Variants of a minibinder against FAM33A

The target is protein FAM33A from Cyprinodontoidei.

Target sequence: MEQTVDKLESMFLKSEADLEYIERRLKLDFINGASARGSFAKENVAGILENLKSIKAKHSLLRCQVSQITDAQKGSMELIRNRLSTAMELIKHCQQASHLEVESLAESEQESAMFLDSTITSITAEL

Starting binder sequence: NNGGDDEAMTAYLQRVLATLRADRLKTARARSRAVREGETIAEGLLQAAIDEVDDAIDITKALLN

All structures and outcomes here are computed from predicted models of the interface, and none is measured.

The first design makes the binder edits L13R and R15A, and is predicted to bind worse than the start, which remains the incumbent. On the binder's first helix, Leu13 rests against target Met77 and Arg15 lies along target Phe115. The variant has no reliable placement on the target. A charge beside methionine and the loss of a long side chain beside the aromatic ring could each be responsible.

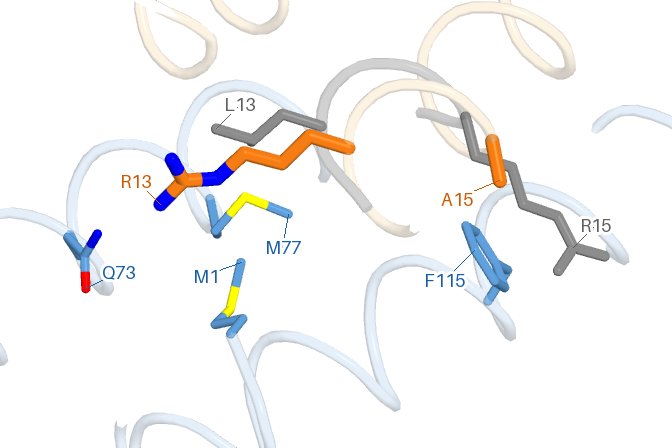
R15A and L13R near target Met77 and Phe115, with old side chains in gray, new ones in orange and target residues in blue. Here and below, any dashes link polar atoms that lie close in one sampled model; a bond that most other predictions lack is treated as absent in the text.

Combining M9I, E37F and L45W is predicted to be deleterious. Binder Met9 only grazes target Met77 and Ile123, as Glu37 does target Leu100, whereas Leu45, on the second helix, packs against target His93 and Cys94. The model cannot settle on a bound arrangement afterward. Tryptophan may be too bulky here, though its effect cannot be separated from the other edits.

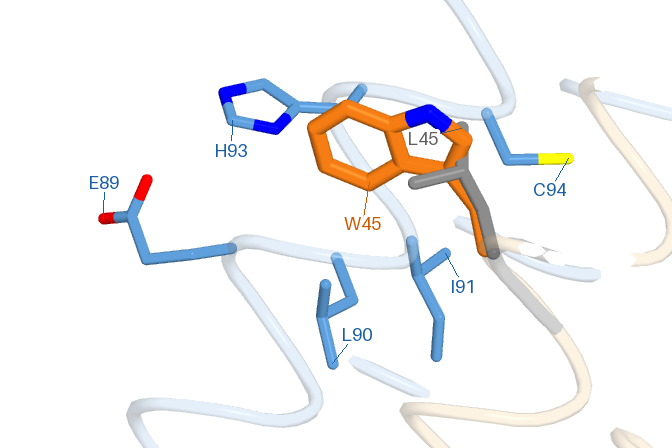
L45W overlaid on the earlier pose, near target Leu90, His93 and Cys94.

With K26H, L46I and A48F, the design underperforms in silico. In the incumbent, Lys26 hydrogen-bonds to target Ser108, Leu46 meets target Cys94, and Ala48 sits against target Leu90. No dependable complex emerges, so any explanation is inference: histidine lacks lysine's reach, isoleucine branches closer to the backbone, and phenylalanine needs much more room than alanine.

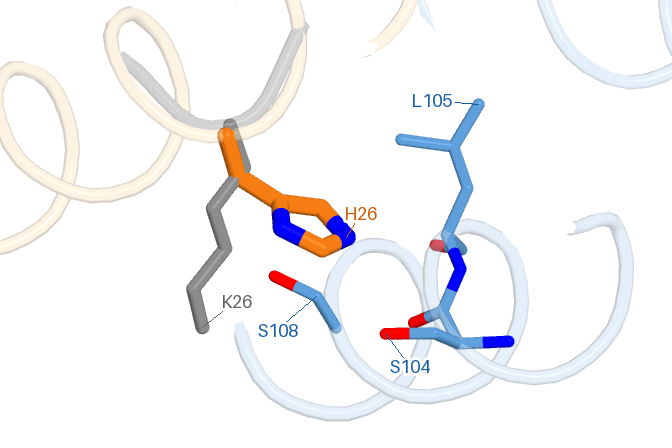
K26H placed on the earlier pose beside target Ser104, Leu105 and Ser108.

The pair R15K and L45Y is predicted to be advantageous, and this design becomes the incumbent. Binder Lys15 lies against target Phe115 just as arginine did. Tyr45 keeps leucine's contacts with target His93 and Cys94 and extends to Leu90 and Ala97, spanning successive turns of the target helix. Binder Met9 also settles against target Ile123. The ring's broader coverage is the likelier source of the gain, although neither edit is tested alone.

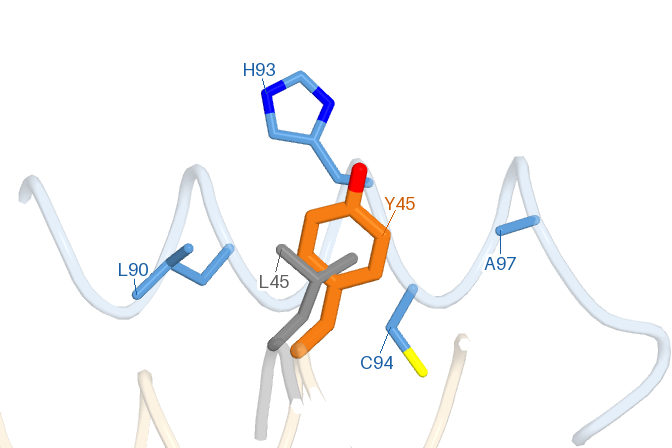
L45Y with target Leu90, His93, Cys94 and Ala97.

Next come L13A, E37N and Y45L, which together are predicted to be damaging. Back at leucine, binder position 45 holds target His93 and Cys94 but gives up Leu90 and Ala97. Ala13 loses the contact leucine made with target Met77, and binder Met9 no longer packs against target Ile123. Asn37, like the glutamate before it, merely brushes target Leu100. Lost hydrophobic packing on both binder helices is a plausible cause.

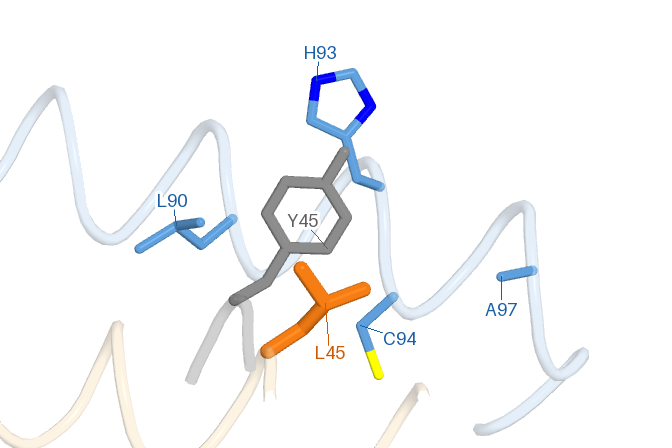
Y45L beside target Leu90, His93, Cys94 and Ala97.

A design carrying D5E, Y12Q and A42L is predicted to bind worse. Where binder Ala42 hardly reached the target, leucine engages its Cys94, Ser98 and Val102. Binder position 12 trades target Thr119 for Ile123, and Glu5 only skims the target's N-terminus. Other packing appears, including binder Leu20 against target Leu84. However, binder Arg33 loses its hydrogen bond to the target Glu101 backbone, and binder Tyr45 and Ala56 lose target Ala97 and Arg83, respectively. The added contacts apparently do not repay the lost ones.

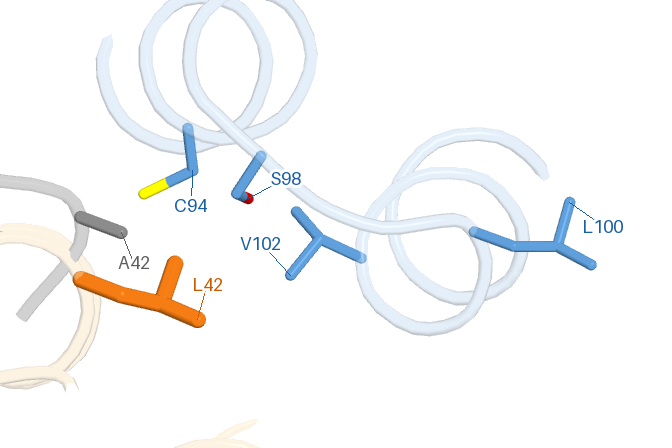
A42L among target Cys94, Ser98, Leu100 and Val102.

Pairing A42L with A49G is predicted to be strongly deleterious. Binder Ala49 nestles among target Ala87, Leu90 and Ile91, and the variant finds no convincing binding mode. Glycine removes that methyl group and also tends to destabilize a helix. Since the previous design still docks with Leu42, suspicion falls mainly on Gly49.

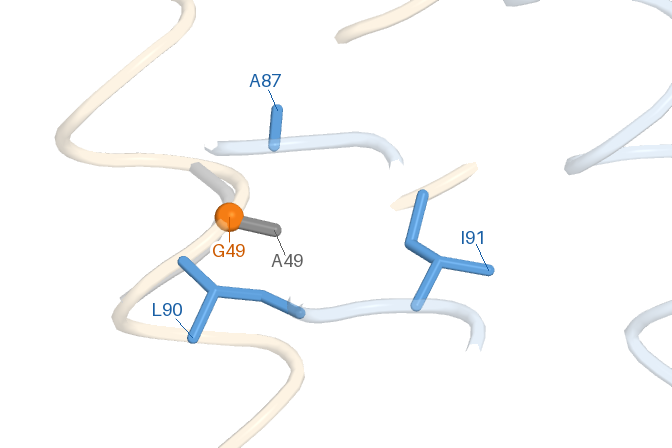
A49G superimposed on the earlier pose, with target Ala87, Leu90 and Ile91.

The design with A34I and D55A underperforms the incumbent in silico. Binder Ile34 packs against target Leu100, which alanine scarcely reached. Ala55 still touches target Arg83 but cannot form the salt bridge that aspartate made. Binder Glu39 gains target Ser98, while the Arg33 hydrogen bond to target Glu101 and the Ala56 contact with target Arg83 disappear. The lost polar interactions probably outweigh the extra packing.

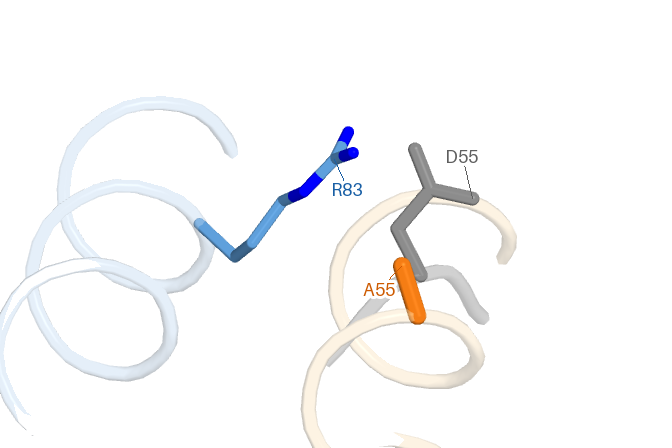
D55A next to target Arg83.

Together, K26L and A56E are predicted to be severely damaging. Leucine cannot replace the hydrogen bond from binder Lys26 to target Ser108. Binder Ala56 fits against target Ile80 and Arg83, and although glutamate might seem a good partner for arginine, it would also push a larger, charged group against the isoleucine. The model gives no trustworthy complex in which to check either idea.

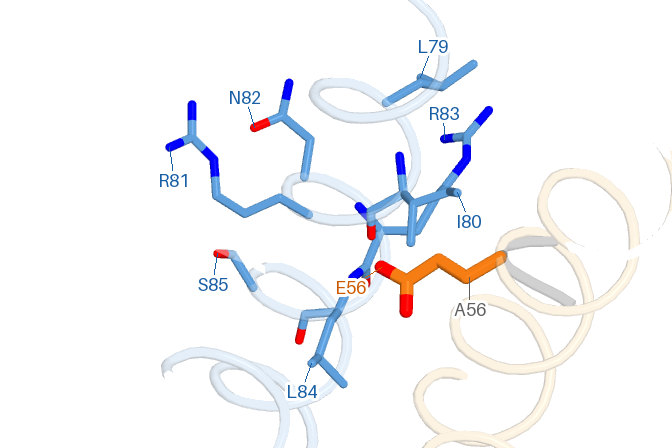
A56E set on the earlier pose near target Ile80, Arg83 and Leu84.

With A42E and A56S, the binder is predicted to bind far worse. Its Ala42 lies at the fringe of target Cys94, Ser98 and Leu100, where a carboxylate would find no positive partner. Serine at binder position 56 is small, but brings a hydroxyl up to target Ile80. Placement on the target becomes uncertain, and unwelcome polarity at either site could explain it.

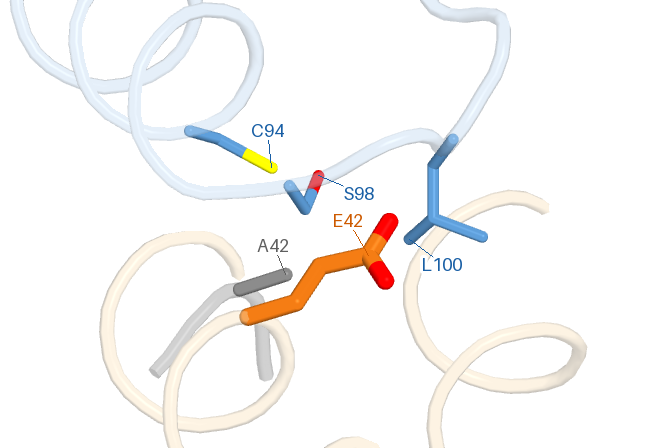
A42E overlaid on the earlier pose, with target Cys94, Ser98 and Leu100.

Introducing two tyrosines, D55Y and L63Y, is predicted to be highly deleterious. The first edit removes the salt bridge to target Arg83, and the second puts a large ring where binder Leu63 meets target Ser76 and Met77. The variant does not dock reliably. The design with Ala55 still docks without the salt bridge, so added bulk may contribute here.

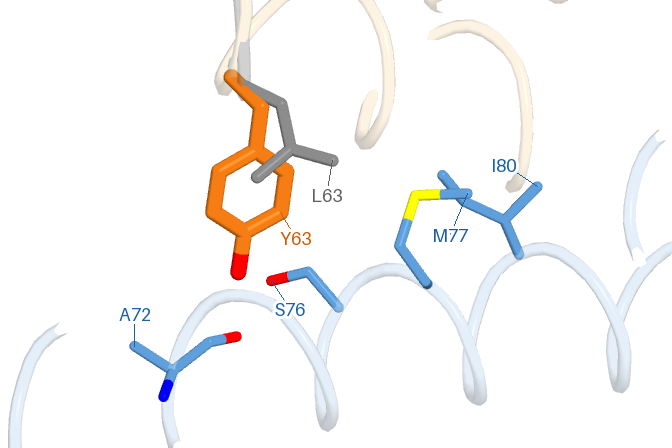
L63Y placed on the earlier pose near target Ser76, Met77 and Ile80.

The combination of K15R, V16T and T27V is predicted to be beneficial, and all three pass into the new incumbent. Binder Val27 packs against target Leu105, which threonine only grazed; swapping a hydroxyl for a methyl should suit that neighbor. Arg15 forms a salt bridge with target Glu111 in place of lysine's contact with Phe115, while Thr16 gives up valine's packing against target Leu116. The whole binder shifts, its Met9 moving from target Ile123 to Phe115 and its Tyr12 from target Thr119 to Met77 and Glu111. No single edit can take the credit.

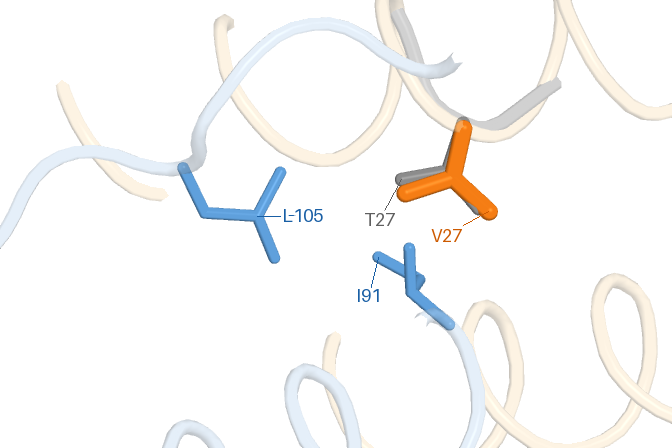
T27V with target Ile91 and Leu105, the old binder laid onto the new pose.

A design with A8W and A49F is predicted to bind much worse. Binder Ala8 has no consistent contact with the target, but Ala49 sits directly against target Ala87 and Leu90, and the variant has no well-defined bound position. Phenylalanine probably holds the helices apart. Taken with the glycine design, this suggests a space fitted to alanine, though both designs carry a second edit.

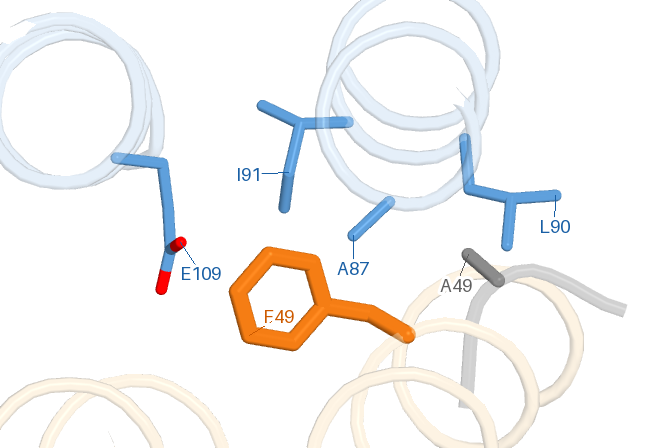
A49F with target Ala87, Leu90, Ile91 and Glu109.

Making Y45F and L63F gives a design that underperforms in silico. Binder Phe45 retains tyrosine's contacts with target Leu90, His93 and Cys94, and Phe63 adds target Leu79 to the Ser76 that leucine touched, so the local contacts do not explain the result. Elsewhere, binder Glu52 loses its packing against target Arg83, binder Leu20 leaves target Leu84, and target Ile80 exchanges binder Ala56 for Thr16 and Leu20. That rearrangement may be the cost.

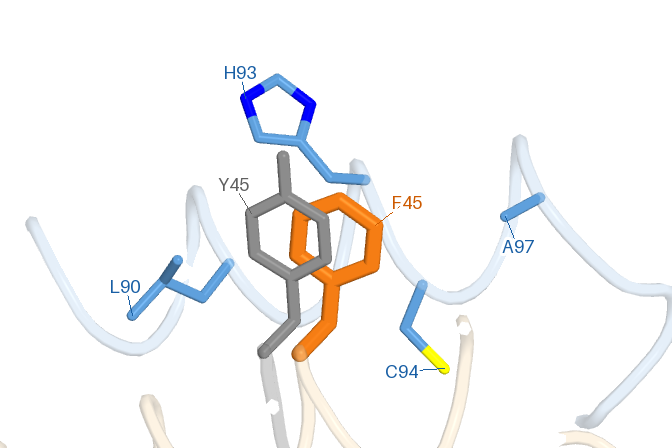
Y45F alongside target Leu90, His93, Cys94 and Ala97.

The edits V27F, E52Y and T60V are jointly predicted to be very damaging. In the incumbent, Glu52 lies across target Thr86 and Ala87 and forms a salt bridge with target Arg83, which tyrosine cannot do. Phenylalanine may also overfill the place of binder Val27 against target Leu105, whereas Thr60 has only a glancing contact with target Ile80. Without a credible model of the new complex, these remain guesses.

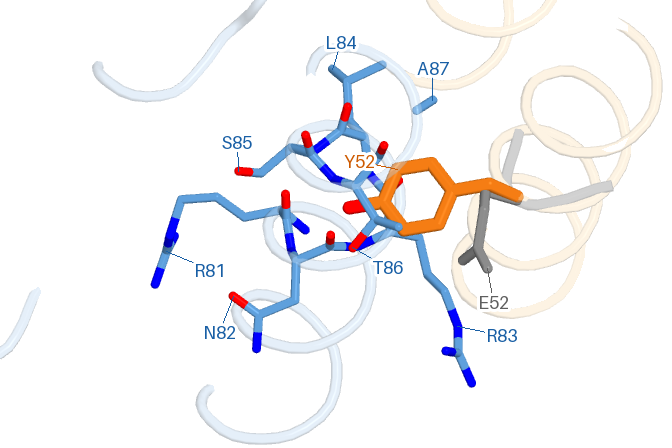
E52Y superimposed on the earlier pose, near target Arg83, Thr86 and Ala87.

With T19L and A30L, the design is predicted to bind far better, and it replaces the incumbent. Binder Thr19 touched target Ala106, whereas Leu19 lies against target Ser112 and Phe115. Leu30 keeps alanine's contact with target Val102 and also reaches Leu100 in the same loop. The binder shifts again, returning its Met9 to target Ile123, Tyr12 to target Thr119 and Arg15 to target Phe115. Leucine favors helices and can cover these hydrophobic patches, which probably explains the gain, though each edit's share is unknown.

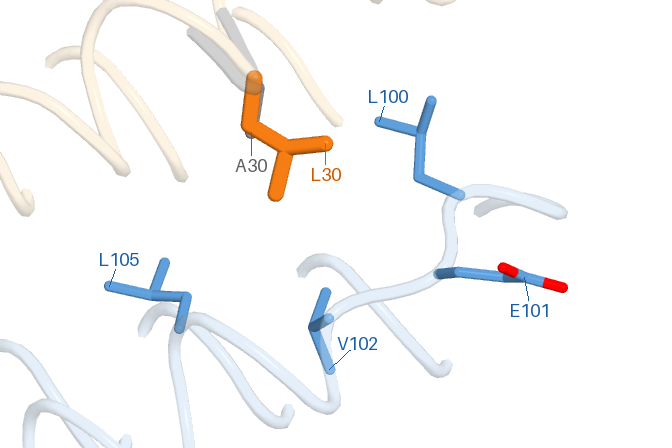
A30L with target Leu100, Glu101, Val102 and Leu105, the old binder laid onto the new pose.

This last design is the best overall and is predicted to bind far better than the start, with a confidently modelled interface. It carries V16T, T19L, T27V, A30L and L45Y, with position 15 back at its original arginine.

Final binder sequence: NNGGDDEAMTAYLQRTLALLRADRLKVARLRSRAVREGETIAEGYLQAAIDEVDDAIDITKALLN

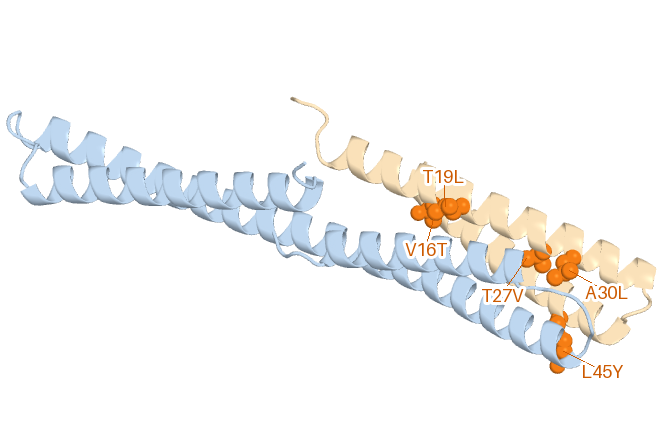
The final complex, with the target in pale blue, the binder in pale orange and side chains that differ from the start as orange spheres.

The predictions favor a binder that lays mostly hydrophobic side chains from both helices against the target, with a few specific polar partners. Because edits always come in groups, the preferences at single positions are inferences. On the first helix, they point to Leu19 against target Ser112 and Phe115, Val27 against target Leu105, and Leu30 against target Leu100 and Val102. Binder Met9, Tyr12 and Leu13 extend the packing to target Ile123, Thr119 and Met77. Polar support comes from Arg15, paired with target Glu111, and from Asp23 and Lys26, which hydrogen-bond to target serines.

On the second helix, the predictions favor tyrosine at 45 along the target stretch from Leu90 to Ala97, alanines at 49 and 56 where the helices come close, and acidic residues at 52 and 55 for target Arg83. Binder Ile59 and Leu63 continue the aliphatic surface toward target Ser76. The changes to avoid are glycine or a large ring at 49, polar groups at 56, loss of either acid or of Lys26, replacement of Leu13 or Ala42, tryptophan at 45, and aromatic bulk at 63.